# Side-chain replacements in a nanobody against a Cohaesibacter DUF1488 protein

The starting design is a 125-residue nanobody modelled with all three binding loops (CDRs) against a DUF1488 domain-containing protein from Cohaesibacter.

Target sequence: MGLVFPNQTCNVDEDTGIIRFSGYDGLMEIRFSMTFETLDHLMKAHDEERQPHRQAFENLRSRIQNAAMRAYSRTRKSFYRLGLDSNF

Starting design: EVQLLESGGGEVQPGGSLRLSCAASGFPLGFASMSWYRQAPGKQREWVSTIYYSGKTRYAESVKGRFTISRDNAKNTLYLQMSSLRAEDTAVYYCAKDPDGFYVSDSEEPPVDYWGQGTLVTVKP

Computed backbone of the complex, before any changes:
């Protein structure tokens, strides 16, 4: 049974500098977050132009979702913080 | 290692002023939301003020207009300027790093990733 991301939405909290999104394992919602610091690092690592964080997330969505799936496969939880130590 | 080290507490007369400092290490303070909390003897720890990642600030109603939260990202330091101090402001004041993501429950108090050791502020009667 695998984690899927049927929606392309994310919540970008400009005040806290945190991005939140969800995947689903069956009916279970699995929640993920990452900081703007982590997203900025990811943008630089993949030669993305400086851009608004929502756009950067969308441009890097496949990498971010793959890291989320990898984190879920290692340790089953209902929420995760994807940080600088995540394999994107 | 994340560390938060408060200083600047002391004794002060009513109406006086103090400035608290919190030296942060182990993370860049400017990428975090940071808070001050306080705990008076016999009371629960209560939220005082937050400065968000964005630079926006919020204050508990009891301190609004008297306290100012600020930061110096180059020095990795958080500040709380306190003025017009009252006896009810007597407490141990704690620097706190707000969470970088989801927390376990939606409580009225924000969860905290890291706490400092606290610094005592005593306002004389």
């Amino acid at each position: 049974m695998g984690l899927v991301f049927p929606n392309q939405t994310c919540n970008v909290d400009e005040d806290t500098g945190i991005i939140r999104f969800s995947g689903y394992d069956g009916l279970m919602e699995i929640r993920f977050s990452m900081t703007f610091e982590t997203l900025d690092h990811l943008m630089k690592a993949h030669d993305e132009e400086r851009q608004p964080h929502r756009q950067a997330f969308e441009n890097l969505r496949s990498r971010i979702q793959n890291a989320a799936m990898r984190a879920y496969s290692r340790t089953r939880k209902s929420f995760y913080r994807l940080g600088l130590d995540s394999n994107f | 290692e994340v560390q938060l080290l408060e200083s600047g507490g002391g004794e002060v007369q009513p109406g006086g002023s103090l400035r608290l400092s919190c030296a942060a290490s182990g993370f860049p303070l400017g990428f975090a939301s940071m808070s001050w909390y306080r705990q008076a003897p016999g009371k629960q720890r209560e939220w005082v003020s937050t400065i968000y990642y964005s630079g926006k600030t919020r204050y508990a109603e009891s301190v609004k207009g008297r306290f100012t939260i600020s930061r110096d990202n180059a020095k990795n330091t958080l500040y709380l300027q306190m003025s017009s101090l009252r006896a009810e402001d007597t407490a141990v004041y704690y620097c706190a790093k707000d969470p970088d993501g989801f927390y376990v429950s939606d409580s009225e108090e924000p969860p905290v990733d890291y706490w400092g050791q606290g610094t005592l502020v005593t306002v004389k009667p």

Numbering is sequential along each chain and follows no antibody scheme. In CDR1, Pro28 and Phe31 rest on target Glu37. In CDR2, Tyr52, Tyr53, Ser54 and Lys56 gather around target loop residue Asp15. CDR3 covers the target's strands, with Phe102 lying across them and Asp113 pairing with target Arg81.

However plausible, the structures and binding effects described here are computed, not measured. Each mutant is made from, and compared with, the best design so far, called the incumbent.

## D100W

Binder Asp100, which lies against target Thr35, becomes tryptophan. Computed binding goes down sharply. No reliable pose emerges, so the cause is uncertain, but the indole may be too large for this site.

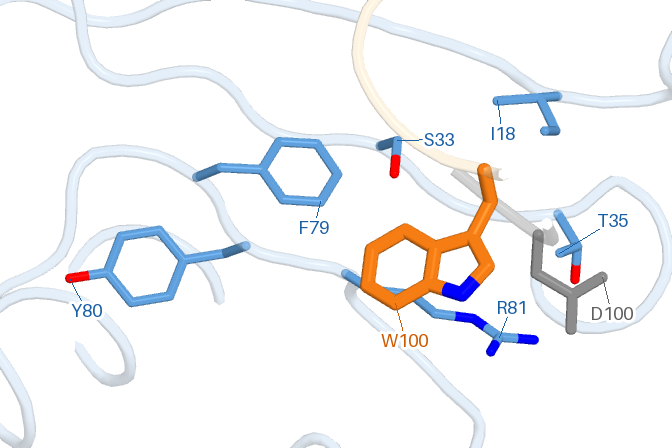
D100W near target Thr35 and Arg81, with the old side chain gray, the new one orange and target residues blue. Here and below, any dashes link polar atoms that lie close in one sampled model; the text goes by what most predictions agree on, which may be fewer bonds.

## D100F

Phenylalanine replaces the same aspartate beside target Thr35. This is predicted to destabilize the complex severely, again leaving the pose uncertain. Both aromatics add bulk and remove a negative charge near target Arg81, and either effect could matter.

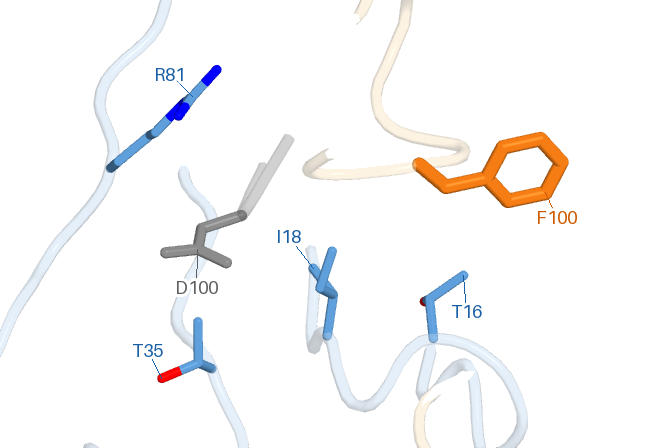
D100F, overlaid on the earlier pose, near target Thr35 and Arg81.

## P28T

Binder Pro28, resting on Glu37 of a target helix, becomes threonine. The replacement is predicted to stabilize the complex, and the mutant becomes the incumbent. Thr28 hydrogen-bonds to that glutamate, which probably explains the gain, since proline has no donor to offer a carboxylate.

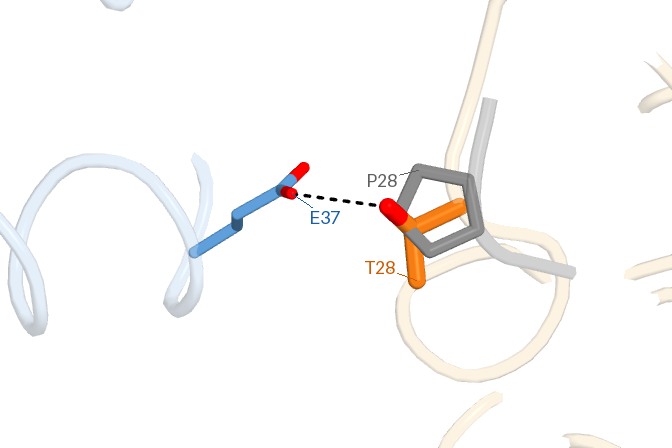
P28T beside target Glu37.

## S54A

Alanine replaces binder Ser54, which hydrogen-bonds to target Asp15 through both backbone and side chain. The change is predicted to be highly damaging. The nanobody cannot be placed with confidence, suggesting that the hydroxyl helps hold CDR2 on the target loop.

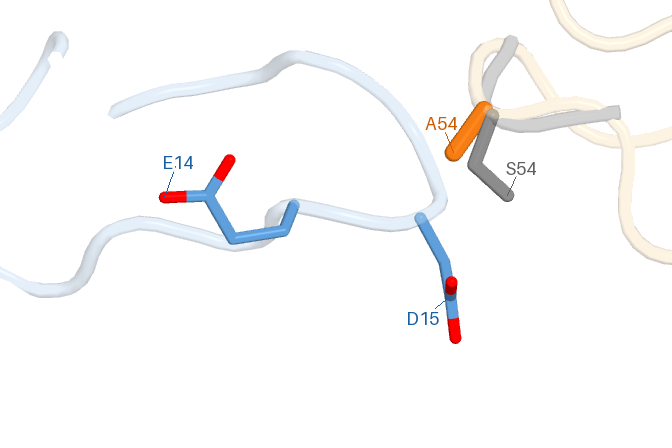
S54A, overlaid on the earlier pose, near target Glu14 and Asp15.

## F31L, S33R and D98M

Binder Phe31, lying on target Phe36 and Glu37 in the incumbent, becomes leucine. Binder Ser33, grazing target Asp15 and Thr16, becomes arginine, and binder Asp98, without a steady contact, becomes methionine. Computed binding falls steeply. No dependable pose remains, and the individual effects cannot be separated.

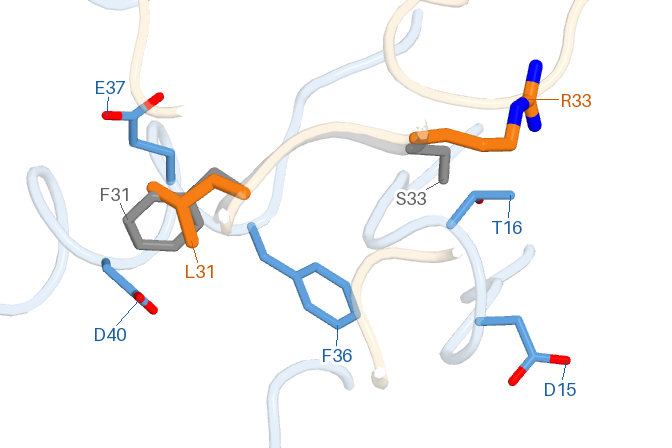
F31L and S33R, overlaid on the earlier pose, near target Asp15, Thr16, Phe36 and Glu37.

## F31Y, Y53N and G101Q

Tyrosine replaces binder Phe31 at the target helix. Asparagine replaces binder Tyr53, which contacts target Asp15, Thr16, Gly17 and Phe36, and glutamine replaces binder Gly101, which skims the strands. The combination is predicted to destabilize the complex greatly. Its contacts are uncertain, but losing the Tyr53 ring or crowding the strands could contribute.

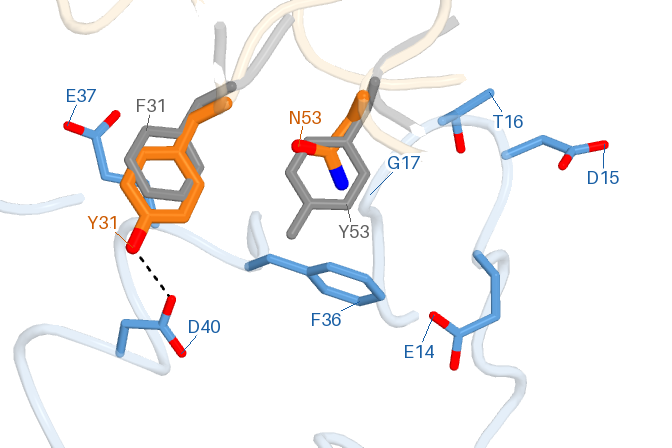
Y53N and F31Y near target Asp15, Phe36, Glu37 and Asp40.

## S33A, K56Y and D113E

Binder Ser33, beside the target loop, becomes alanine. Binder Lys56 and Asp113, salt-bridged to target Asp15 and Arg81 respectively, become tyrosine and glutamate. Computed binding drops far below the incumbent's, with no trustworthy pose. Tyrosine cannot supply lysine's charge, although the other replacements may share responsibility.

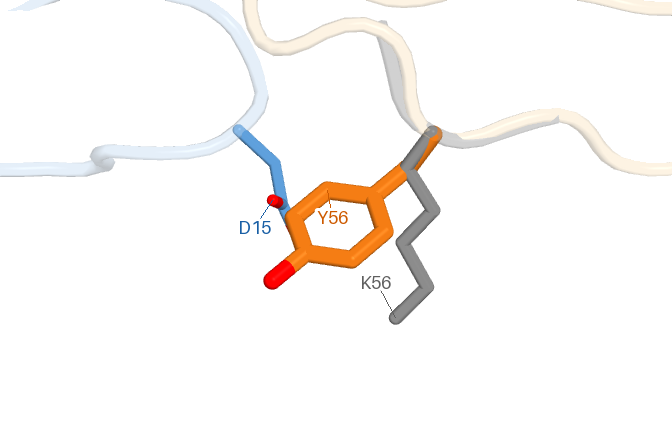
K56Y, overlaid on the earlier pose, beside target Asp15.

## S33L, D100Y and F102L

Leucines replace binder Ser33, by the target loop, and binder Phe102, which spans target Arg20, Arg31, Phe32, Ser33 and Phe79. Tyrosine replaces binder Asp100 at target Thr35. Together they are predicted to be severely damaging. The pose is unresolved, but leucine may cover the strands less well than a flat ring, and other aromatics at binder position 100 are costly alone.

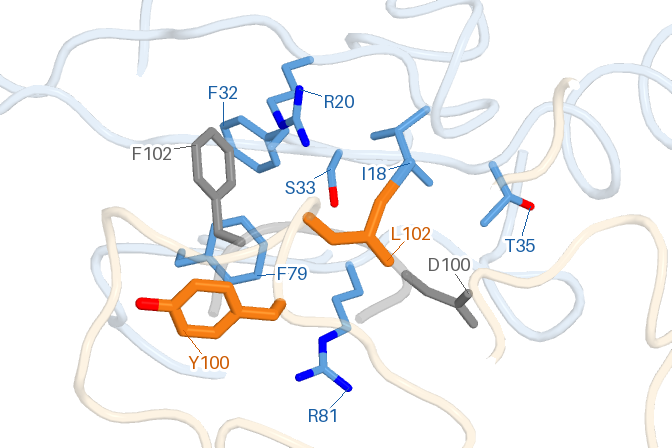
F102L and D100Y near target Arg20, Thr35, Phe79 and Arg81.

## S33E

Binder Ser33, in light contact with target Asp15 and Thr16, alone becomes glutamate. Computed binding goes down markedly, and no convincing pose forms. The longer side chain may crowd the loop, with repulsion from the aspartate a possible further cost.

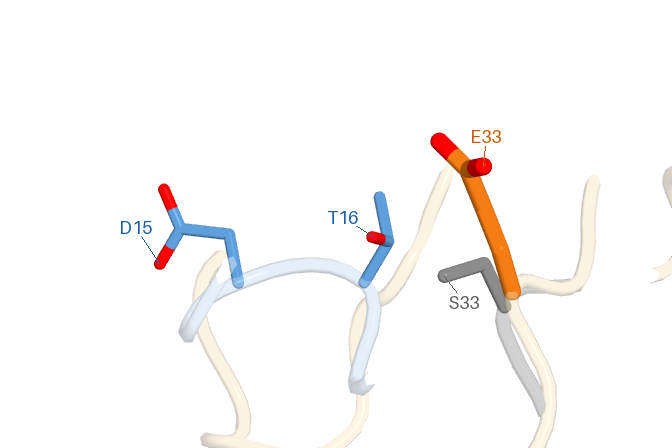
S33E, overlaid on the earlier pose, near target Asp15 and Thr16.

## S54K, G101S and D113E

Lysine replaces binder Ser54, hydrogen-bonded to target Asp15. Serine replaces binder Gly101 over the strands, and glutamate replaces binder Asp113 opposite target Arg81. A large destabilization of the complex is predicted, without a settled pose. Loss of the Ser54 hydroxyl, as in S54A, could suffice despite lysine's complementary charge.

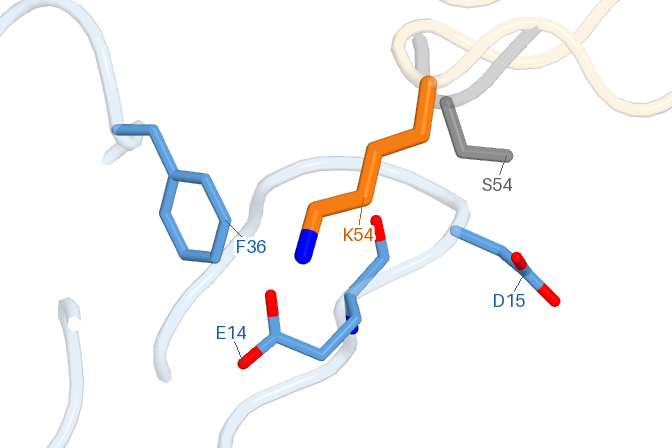
S54K, overlaid on the earlier pose, near target Glu14, Asp15 and Phe36.

## S33Q

Glutamine replaces binder Ser33 at the edge of target Asp15 and Thr16. This is predicted to be very damaging. Gln33 only brushes target Thr16, while binder Tyr53 loses its packing against target Asp15 and binder Phe102 its backbone hydrogen bond to target Arg81. Since glutamine is neutral, its size probably disturbs the wider fit.

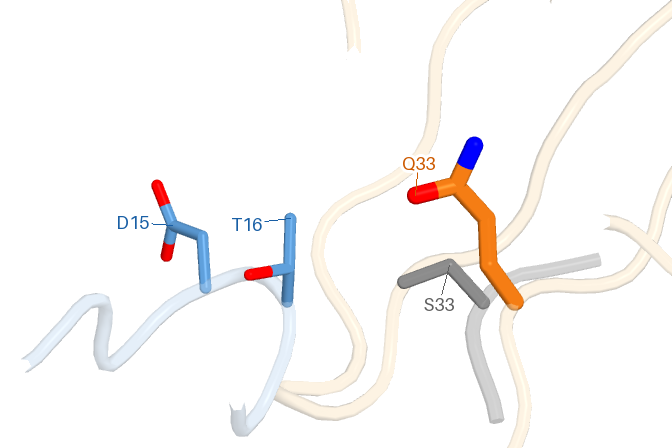
S33Q near target Asp15 and Thr16.

## F31L, S33D and G101R

Binder Phe31, on the target helix, becomes leucine, and binder Ser33, by the loop, becomes aspartate. Arginine replaces binder Gly101, which lightly meets target Ile18, Arg20, Ser33 and Arg81. Computed binding declines heavily, and placement is unreliable. Each new charge would sit near a like charge on the target, though neither is tested separately.

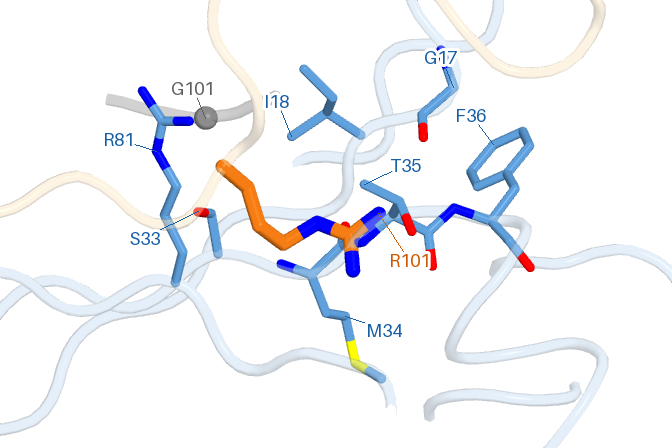
G101R, overlaid on the earlier pose, near target Ile18, Ser33, Thr35 and Arg81.

## S54N, G101A and D113R

Asparagine replaces binder Ser54 at target Asp15, alanine replaces binder Gly101 above the strands, and arginine replaces binder Asp113, the partner of target Arg81. The set is predicted to destabilize the complex strongly. With no clear pose, turning a salt bridge into repulsion is only one plausible cause.

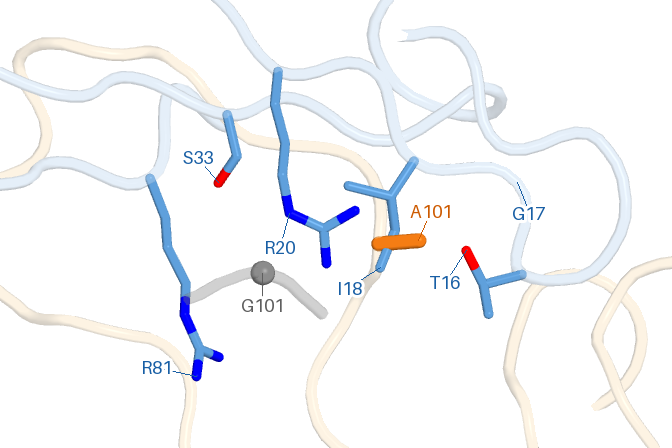
G101A, overlaid on the earlier pose, near target Ile18, Arg20, Ser33 and Arg81.

## S54F, F102M and D113G

Binder Ser54, bonded to target Asp15, becomes phenylalanine. Binder Phe102, across the strands, becomes methionine, and binder Asp113, paired with target Arg81, becomes glycine. Computed binding is far lower and the pose indeterminate. A hydroxyl, a packing ring and a charge are removed together, so the loss may have several sources.

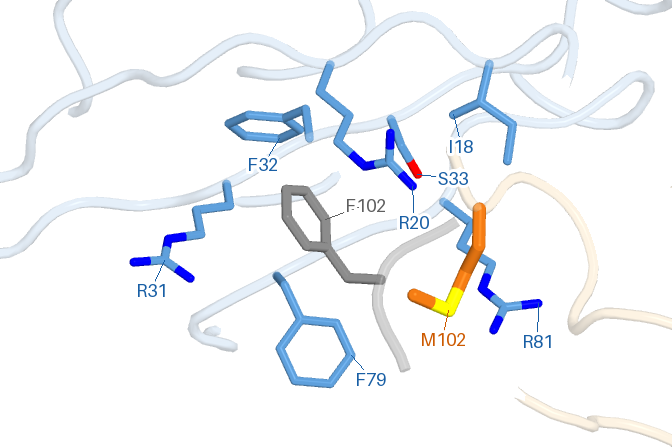
F102M, overlaid on the earlier pose, near target Arg20, Arg31, Phe32 and Phe79.

## S33F

Phenylalanine takes the place of binder Ser33 next to target Asp15 and Thr16. The prediction is of severe damage, with no credible pose. Alongside glutamate and glutamine, this suggests that large side chains fit poorly here whatever their polarity.

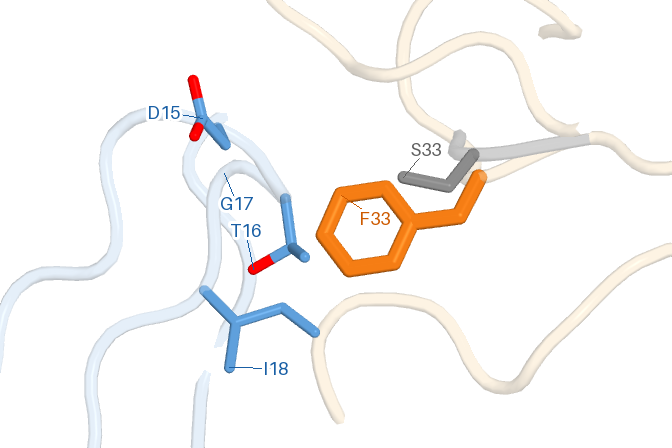
S33F, overlaid on the earlier pose, near target Asp15, Thr16, Gly17 and Ile18.

## G101E

Binder Gly101, skimming target Ile18, Arg20, Ser33 and Arg81, becomes glutamate. Computed binding goes down greatly despite the nearby arginines. The contacts cannot be assigned reliably, but the site may lack room for a side chain or need glycine's backbone flexibility.

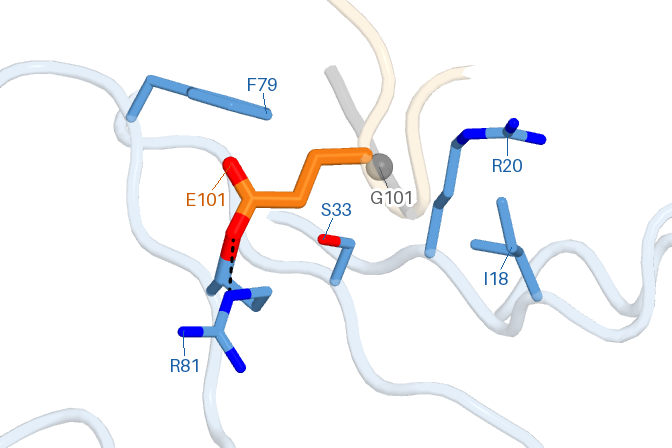
G101E near target Ile18, Arg20, Ser33 and Arg81.

## F31Y, V104E and P110A

Binder Phe31, on target Phe36 and Glu37, becomes tyrosine. Binder Val104, against target Phe79, becomes glutamate, and binder Pro110, with no lasting contact, becomes alanine. The combination is predicted to be advantageous, and all three replacements join P28T in the incumbent.

Tyr31 keeps the ring's contacts and also packs against and hydrogen-bonds to target Asp40. Glu104 stays on target Phe79, while Ala110 gains no steady contact. The added hydroxyl is a likely contributor, but no mutant isolates it. The earlier loss with F31Y may therefore reflect Y53N or G101Q.

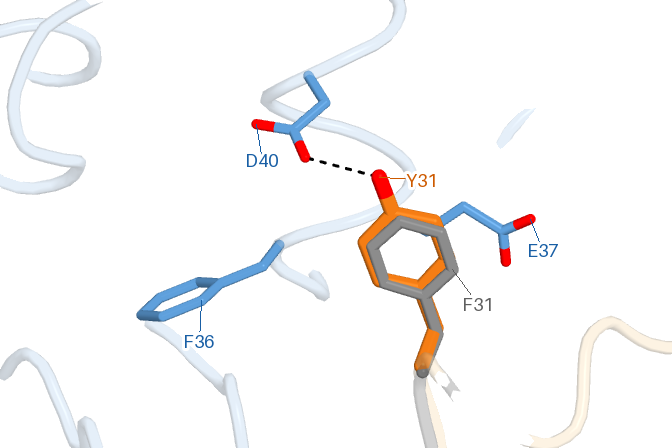
F31Y near target Phe36, Glu37 and Asp40.

## E104D

Binder Glu104, resting on target Phe79, is shortened to aspartate. The replacement is predicted to be tolerated, with computed binding about unchanged, and the incumbent keeps glutamate. Asp104 scarcely reaches the ring, suggesting that this packing contributes little.

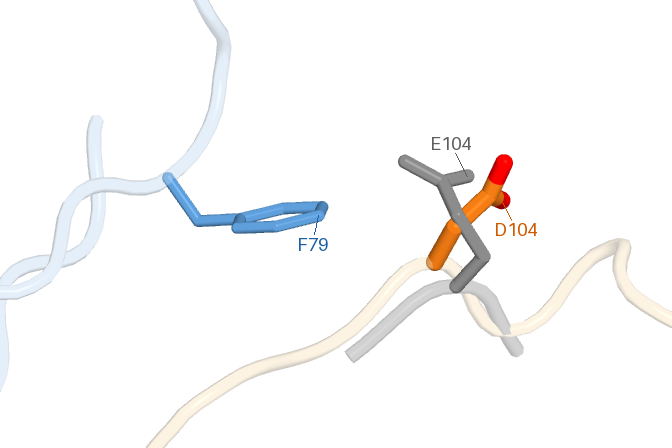
E104D beside target Phe79.

## The design carrying P28T, F31Y, V104E and P110A

The best design overall combines these four replacements. Its computed binding is far above that of the start, and its interface is predicted with moderate confidence.

Final design: EVQLLESGGGEVQPGGSLRLSCAASGFTLGYASMSWYRQAPGKQREWVSTIYYSGKTRYAESVKGRFTISRDNAKNTLYLQMSSLRAEDTAVYYCAKDPDGFYESDSEEAPVDYWGQGTLVTVKP

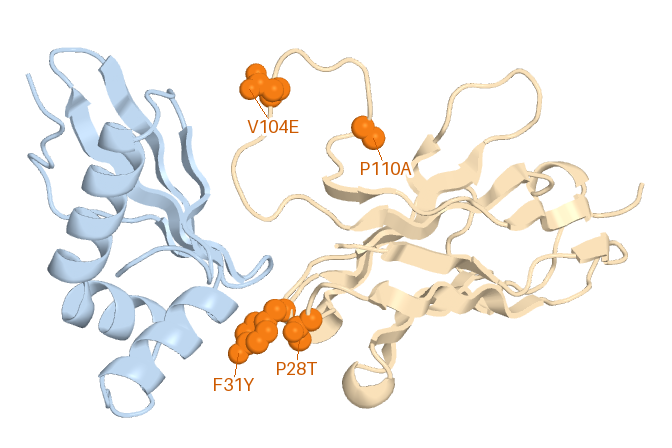
The whole final complex, with the target pale blue, the binder pale orange and side chains that differ from the start as orange spheres.

## What the predictions favor

At the target's acidic helix, the predictions favor hydrogen-bond donors: binder Thr28 for target Glu37 and, less certainly, binder Tyr31 for target Asp40. Around target Asp15, they favor the small hydroxyl of binder Ser54, with aromatic Tyr52 and Tyr53 and positive Lys56 retained alongside it.

On the strands, the favored binder keeps a compact, acidic Asp100, glycine at 101, aromatic Phe102, and Asp113 opposite target Arg81. Support for binder Tyr53, Lys56, Phe102 and Asp113 comes only from modelled contacts and combined replacements, and Tyr52 is never varied. Binder position 104 accepts either acidic residue.

The predictions argue against large side chains at binder position 33, aromatics at 100, glutamate at 101 and removal of the hydroxyl at 54. A residue that makes little contact does not necessarily have room to grow.